Researcher: The target is a DUF3828 domain-containing protein from Weeksellaceae.

Target sequence: MLKKVLLLPALLLLFTNCKKEDPSKKSIIQNTATESHTTVPAQKSKDNAQMETVKTFLKWYKNNENKLYGFNTVKGGSQTETETPVNYYVDFDEVEKEIKFLKNSDLFSQKFLSAYEQRYKDGNENFKQHPANDGPPENFDYDYFFLTQEDYQSDLKDIEAINFNIKPVNDMLCSVEFHLKNCGMTYRYILHKADQWQIDSIENISS

Starting minibinder: MTEEQKELIKELEEMIAAIPENPNPGKFMKKVRELMAMDKEGKEEARKLYRLYRLEREEYDASQGQ

The predicted pose of the binder on its target:
């Protein structure tokens, strides 16, 4: 659907229909590529399947953020002022449930899911080496998708207003970059094509 | 207690009240760490607010079938 819409309006066949004018207007037809190349980067980003994959993820995240926060993957701390606190630790049964939830979305490659799980393994090792039971648990005070404590939720209220920069690498690999104006962060998503485009990695490239 | 601490405590309390509408744990946790870093009184208040946040979050998640 989106590819069809992309190509059919890019058919701006209005330009192609001008092709019927005359052979003497070959330069007009030939200049379409130059004009398109010069003027189209932002429009191209709206029509690409790679951009639509990222938009679909952002909409999915907006609709599922509360569920993601509801996986109780980090246990410990205190429940009352008087109880002896338990040191923070990762509950890998809950991690497995979260990973399965992410997998069921079909948005993420196995490479992404493996890195997501590795973050929990690394964080749990840190809890063992540096025991803590008080305040926000280290390394788990922001999520893996936005890699920030800034308010990215305000930007998710108008996903269609986000400007995407699509950087194809080849037919199977693409970089999608975008800036979230309200939170001030800039992201690079690496997408890999299997049956469909999936997210391989997310990087916060802000400076 | 300083005016800066009072304002930060007010902001944290407002975030706890907003859990049902706009849960944003990253921003809450950043401000808790700011209060904890100020002095002994700020640290004690931040611990109380963080505990309250966890309880309210757990209650909200339970109401959503989590």
């Amino acid at each position: 659907m989106l590819k069809k819409v992309l190509l059919l309006p890019a058919l701006l066949l209005l330009f192609t229909n001008c092709k019927k004018e005359d052979p003497s207007k070959k330069s007009i037809i030939q200049n379409t590529a130059t004009e398109s190349h010069t003027t189209v980067p932002a429009q191209k980003s709206k029509d690409n399947a790679q951009m639509e994959t990222v938009k679909t993820f952002l909409k999915w995240y907006k609709n599922n953020e509360n569920k993601l926060y509801g996986f109780n993957t980090v246990k410990g701390g205190s429940q009352t002022e008087t109880e002896t606190p338990v040191n923070y630790y990762v509950d890998f049964d809950e991690v497995e449930k979260e990973i399965k939830f992410l997998k069921n979305s079909d948005l993420f490659s196995q490479k992404f899911l493996s890195a997501y799980e590795q973050r929990y393994k690394d964080g749990n090792e840190n809890f063992k080496q540096h025991p803590a039971n008080d305040g926000p648990p280290e390394n788990f005070d922001y999520d893996y998708f936005f890699l920030t404590q800034e308010d990215y939720q305000s930007d998710l209220k108008d996903i269609e207003a986000i400007n995407f920069n699509i950087k194809p690498v080849n037919d199977m690999l693409c970089s999608v970059e975008f800036h979230l104006k309200n939170c001030g962060m800039t992201y690079r998503y690496i997408l890999h094509k299997a049956d469909q485009w999936q997210i391989d990695s997310i990087e916060n490239i802000s400076s | 207690m300083t005016e800066e601490q009072k304002e930060l405590i007010k902001e944290l309390e407002e975030m706890i009240a907003a859990i049902p509408e706009n849960p944003n744990p990253g921003k809450f946790m950043k401000k808790v760490r700011e209060l904890m870093a100020m002095d002994k009184e700020g640290k004690e208040e931040a611990r109380k607010l963080y505990r309250l946040y966890r309880l309210e979050r757990e209650e909200y998640d339970a109401s959503q079938g989590q």

Modeller: Every structure and binding outcome here comes from computation, not experiment.

Researcher: What does Arg54 to Ser do in the binder's third helix?

Modeller: Predicted binding is greatly reduced. Arg54 hydrogen-bonds to the backbone of target Gly76, and the mutant cannot be placed reliably. Serine is probably too short to span that gap.

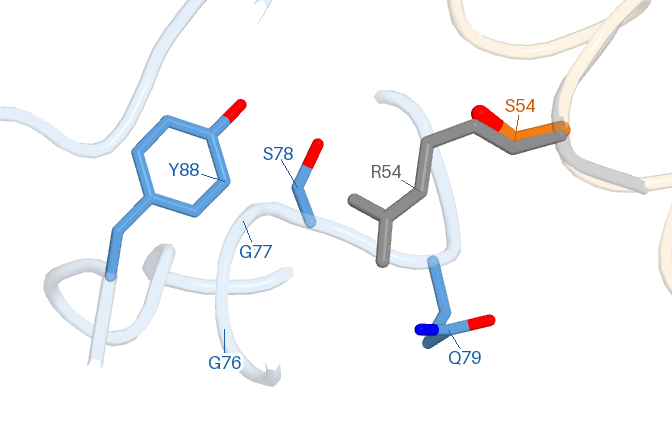
Arg54 to Ser near target Gly76, with the old side chain gray, the new one orange and target residues blue. The close-ups each come from a single predicted structure, whose polar contacts are dashed; the text follows the consensus of the predictions, so the two can differ.

Researcher: And Met29 to Glu, in the second helix?

Modeller: It is predicted to bind worse. Methionine rests against target Pro136 and Asp141. The mutant's placement is uncertain, but glutamate would plausibly repel that aspartate.

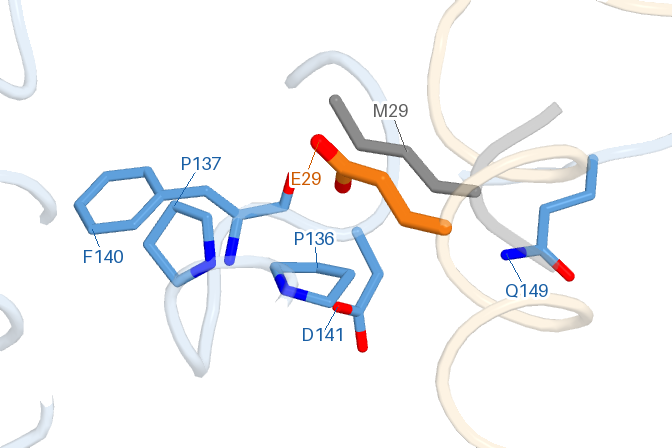
Met29 to Glu beside target Pro136 and Asp141.

Researcher: What about Met29 to Lys?

Modeller: Predicted binding is improved, making this the parent sequence for further replacements. Lysine keeps the contact with target Pro136 and adds a hydrogen bond to the Phe140 backbone. Its long carbon chain seems to stand in for methionine, while its positive tip suits the acidic surroundings.

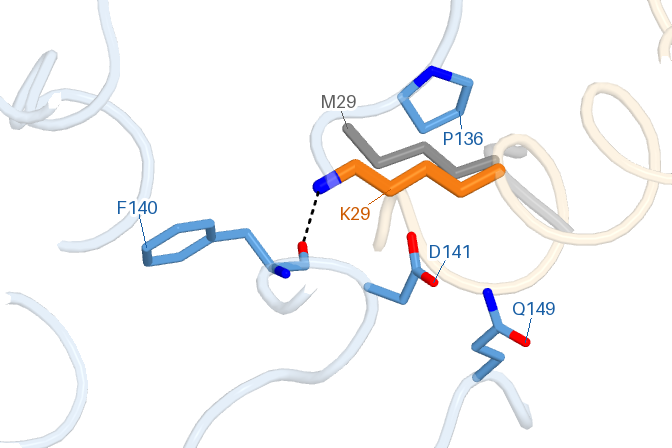
Met29 to Lys beside target Pro136, Phe140 and Asp141.

Researcher: How does Gly26 to Leu fare, early in that helix?

Modeller: Predicted binding is essentially unchanged, so glycine stays. Leucine meets target Asp141, Tyr142 and Gln149, but glycine's backbone hydrogen bond to Gln149 disappears. Binder Asn24 also trades target Glu150, Tyr152 and Gln153 for Glu65 and Tyr69. The gains and losses may cancel.

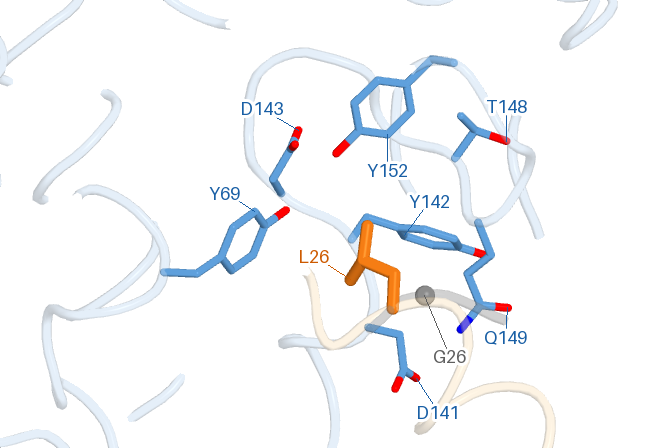
Gly26 to Leu among target Asp141, Tyr142 and Gln149.

Researcher: Suppose that helix takes Lys30 to Leu and Arg33 to Leu together.

Modeller: The pair is predicted to bind far worse. In the parent sequence, Lys30 forms a salt bridge with target Glu150, and Arg33 with target Asp141. Leucine can make neither, which may explain why no dependable complex emerges, though the two effects cannot be separated here.

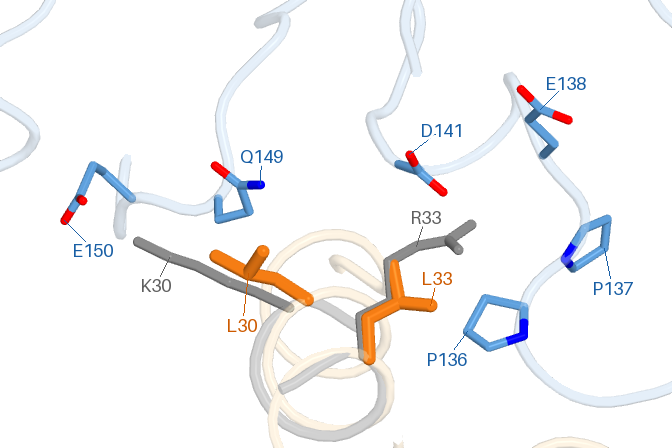
Lys30 to Leu and Arg33 to Leu near target Pro136, Asp141 and Glu150.

Researcher: What happens with Tyr50 to Asn, in the third helix?

Modeller: Predicted binding drops sharply. The tyrosine lies against target Gly135, Pro136 and Pro137, and the mutant has no clear docking position. Aromatic rings pair well with prolines, and small, polar asparagine probably cannot cover that surface.

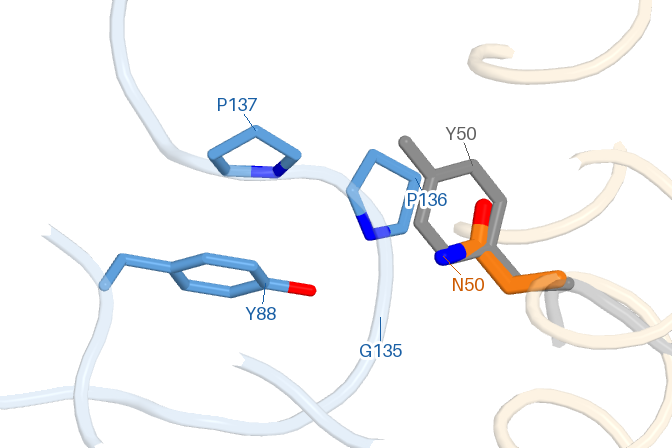
Tyr50 to Asn beside target Gly135, Pro136 and Pro137.

Researcher: And next door, Arg51 to Lys?

Modeller: That mutant is predicted to bind much worse. Arginine contacts target Ser78 and forms a salt bridge with Glu81, whereas lysine leaves the complex poorly defined. Charge alone seems insufficient, so arginine's reach or broad tip may matter.

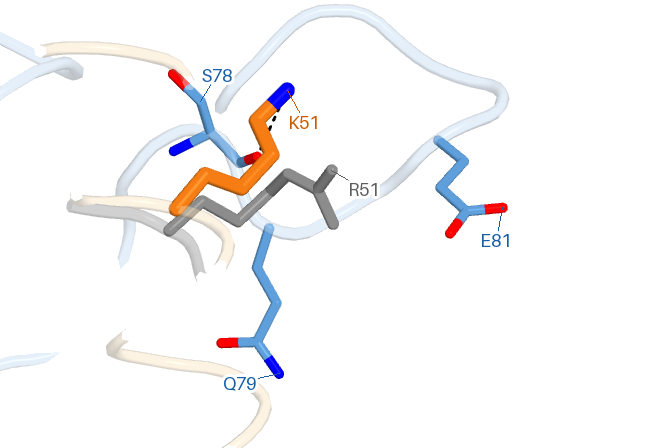
Arg51 to Lys near target Ser78, Gln79 and Glu81.

Researcher: Back in the second helix, what does Arg33 to Asn do?

Modeller: It greatly reduces predicted binding. Besides pairing with target Asp141, arginine leans on Pro136 and hydrogen-bonds to its backbone. The mutant's contacts are uncertain, but asparagine lacks both the length and the charge for that arrangement.

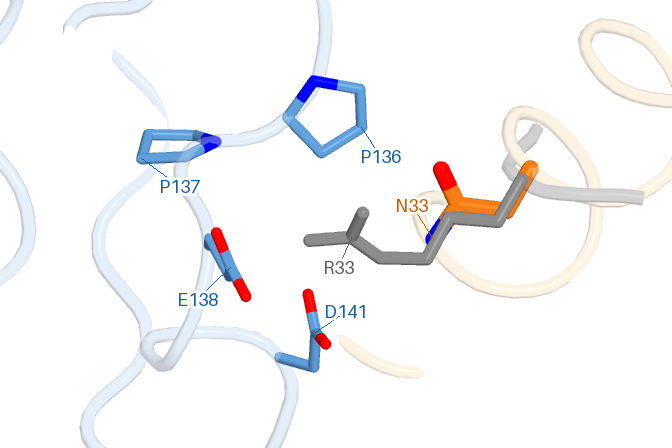
Arg33 to Asn near target Pro136 and Asp141.

Researcher: How about a larger residue there, Arg33 to Phe?

Modeller: This too is predicted to bind far worse, with no trustworthy placement. A phenyl ring could cover a proline, but supplies neither the salt bridge nor the hydrogen bond. Bulk apparently cannot replace them.

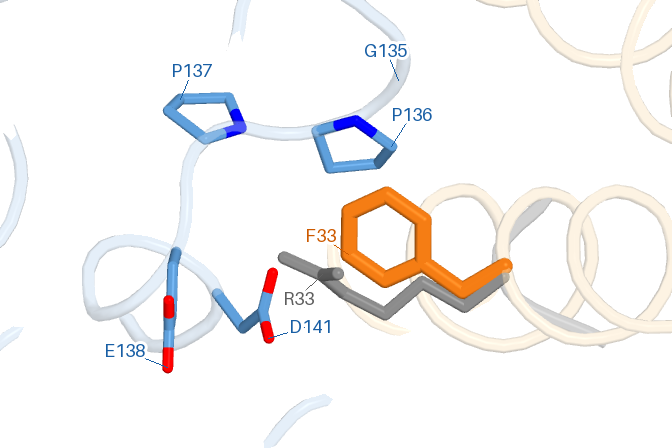
Arg33 to Phe near target Pro136, Pro137 and Asp141.

Researcher: What about Gln64 to Arg, late in the third helix?

Modeller: Predicted binding stays about the same, and the parent sequence keeps glutamine. Gln64 only grazes target Asn66, while arginine settles against it and hydrogen-bonds to its backbone. However, binder Lys27 loses its backbone hydrogen bond with target Gln149, possibly offsetting the gain.

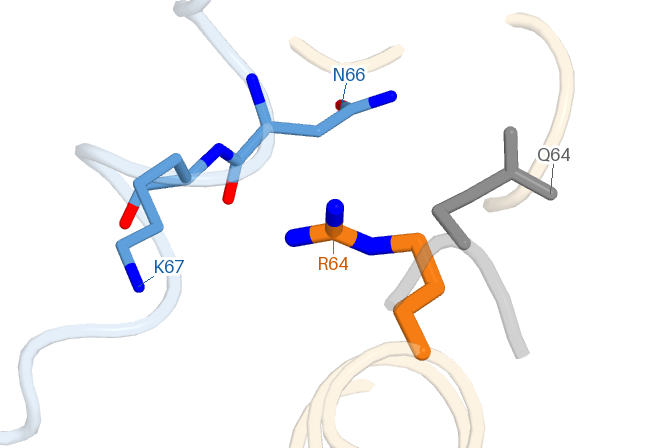
Gln64 to Arg beside target Asn66 and Lys67.

Researcher: And Pro25 to Val in the second helix, with Arg57 to Asp in the third?

Modeller: Together they reduce predicted binding severely. Both original residues sit against target Tyr69, and the mutant finds no convincing fit. Disturbed packing around that ring is a plausible cause, but this pair cannot apportion the blame.

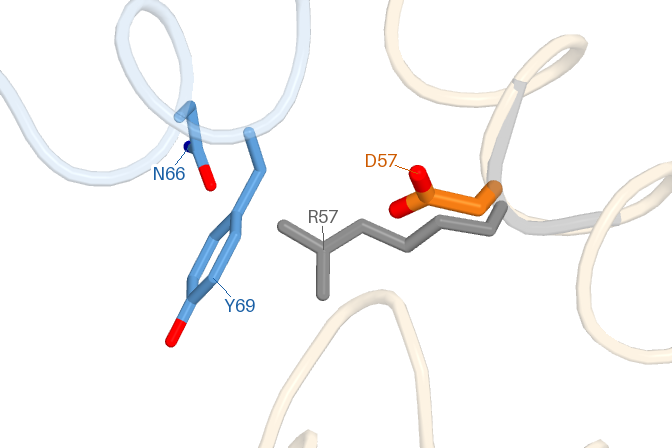
Arg57 to Asp near target Asn66 and Tyr69.

Researcher: What if Arg51 to Lys comes with Tyr60 to Phe, also in the third helix?

Modeller: The combination is predicted to bind worse than the parent sequence. Lys51 merely brushes target Gln79, without the salt bridge to Glu81, while Phe60 engages target Asn66 more fully than tyrosine does. The loss is smaller than with Lys51 alone, so Phe60 may partly compensate. Neither is kept.

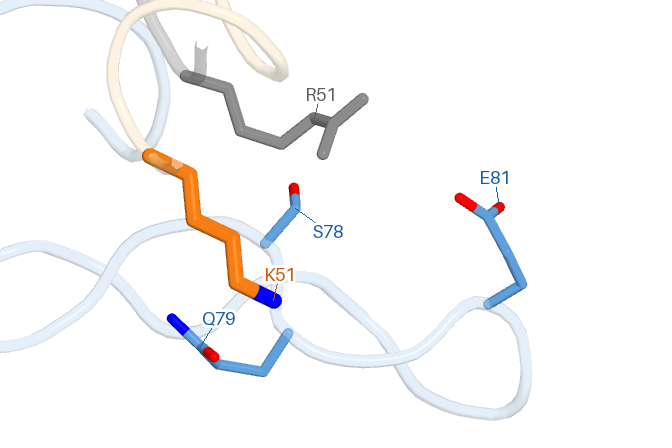
Arg51 to Lys beside target Ser78, Gln79 and Glu81.

Researcher: How does Arg57 to Ala do by itself?

Modeller: Predicted binding is greatly reduced. Arginine lies against target Tyr69, and with alanine the binder's position becomes uncertain. A methyl group probably cannot reach the ring, and this position appears to matter even with binder Pro25 intact.

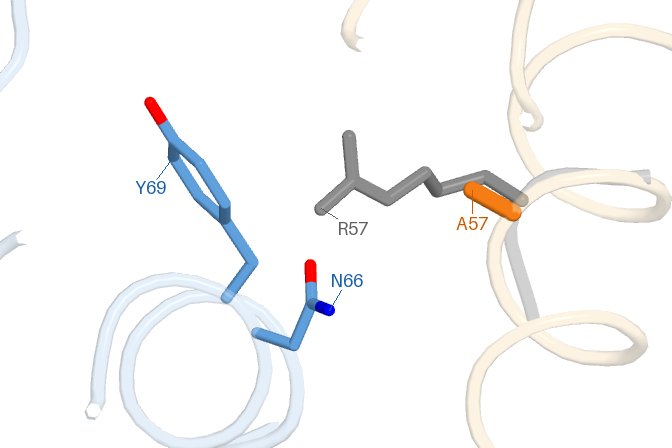
Arg57 to Ala near target Asn66 and Tyr69.

Researcher: And Asn24 to Val, in the loop before the second helix?

Modeller: The mutant is predicted to bind worse. Asparagine hydrogen-bonds to target Gln153 and the Glu150 backbone, and contacts Tyr152. Valine retains just a faint touch on Gln153, probably because its side chain cannot form hydrogen bonds.

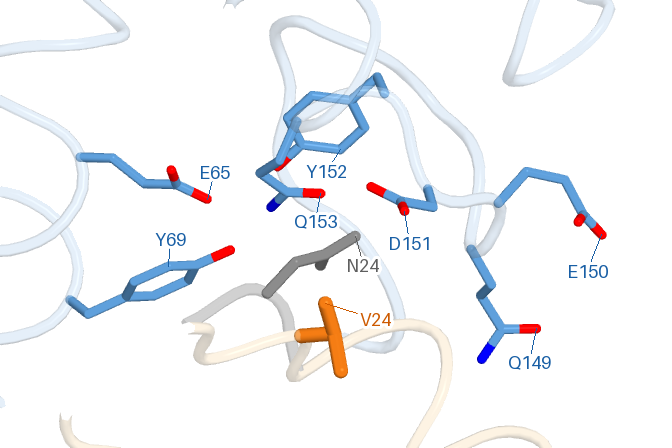
Asn24 to Val near target Glu150, Tyr152 and Gln153.

Researcher: What does Gly26 to Phe give?

Modeller: Predicted binding is greatly improved, and this becomes the parent sequence. Phenylalanine nestles among target Tyr69, Asp141, Tyr142, Asp143 and Gln149, preserving the backbone hydrogen bond to Gln149 that leucine loses. A flat ring seems to fill this space better than a branched chain. Elsewhere, binder Tyr60 gains a hydrogen bond to target Asn66, while binder Asn24 and Lys27 lose bonds to the target backbone.

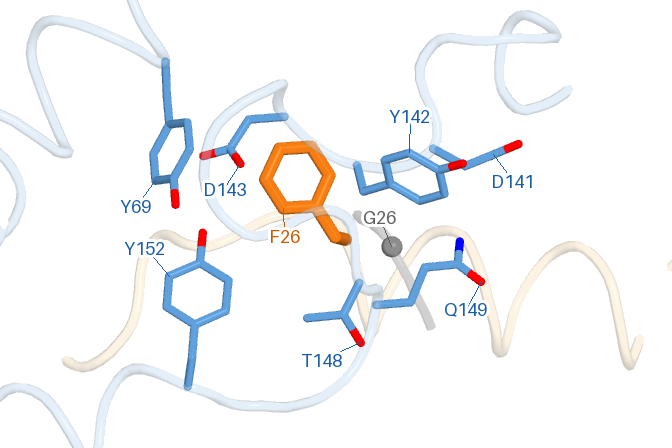
Gly26 to Phe among target Tyr69, Asp141, Tyr142, Asp143 and Gln149.

Researcher: How about Lys29 to Gly with Gln64 to Asn?

Modeller: That mutant is predicted to bind far worse. Glycine loses the hydrogen bond to target Phe140 and most of the Pro136 contact. The binder shifts, and its Pro23 and Asn24 leave target Tyr69. Neither residue at position 64 makes a steady contact, so glycine, which can also loosen helices, is the likelier cause, though it is not isolated.

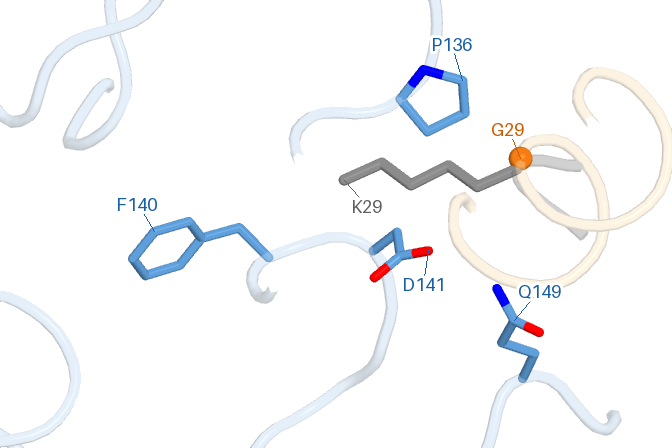
Lys29 to Gly beside target Pro136 and Phe140.

Researcher: And Pro23 to Val in the loop, with Asp61 to Ala in the third helix?

Modeller: The pair is predicted to bind better, and both are kept. Proline contacts target Asn66 and Tyr69, whereas valine only skims Tyr69 and Gln153. Alanine fits against target Gly70, which aspartate hardly meets. Binder Pro20 gains a backbone hydrogen bond to target Asn66 as binder Tyr60 loses its bond there, and binder Phe26 reaches target Tyr152. Loop adjustment or closer helix packing could help, but neither replacement earns the credit alone.

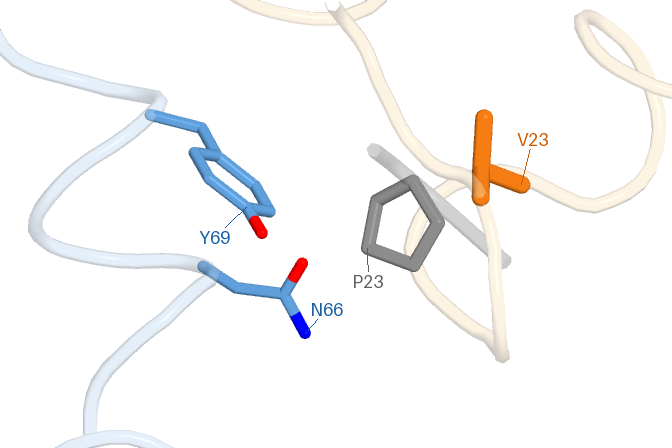
Pro23 to Val near target Asn66 and Tyr69.

Researcher: Which design comes out best overall?

Modeller: The one combining Met29 to Lys, Gly26 to Phe, Pro23 to Val and Asp61 to Ala. It is predicted to bind far better than the starting design, with a confidently modelled interface.

Final sequence: MTEEQKELIKELEEMIAAIPENVNPFKFKKKVRELMAMDKEGKEEARKLYRLYRLEREEYAASQGQ

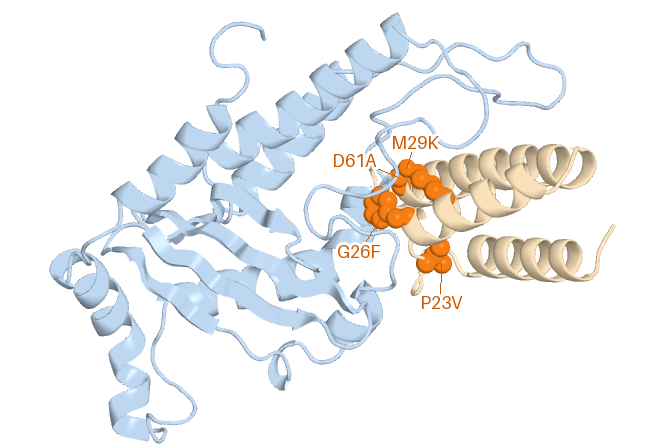
The whole final complex, with the target pale blue, the binder pale orange and side chains that differ from the start as orange spheres.

Researcher: So what does this target want from a binder?

Modeller: The predictions favor aromatic rings at binder positions 26 and 50: phenylalanine in the space by target Tyr142, and tyrosine over target Pro136 and Pro137. They also favor long, positive side chains on the binder, with Lys29 and Arg54 reaching the target backbone, Arg33 and Arg51 pairing with target Asp141 and Glu81, and Arg57 lying against target Tyr69. Binder position 24 prefers hydrogen-bonding asparagine to valine, and Val23 and Ala61 are favored as a pair. Binder Lys30 and Arg47 add salt bridges to target Glu150 and Asp134, though their individual importance is unresolved.

The predictions argue against an acid at binder position 29, shrinking Tyr50, or swapping the key arginines for shorter or uncharged residues. At position 51, even lysine falls short.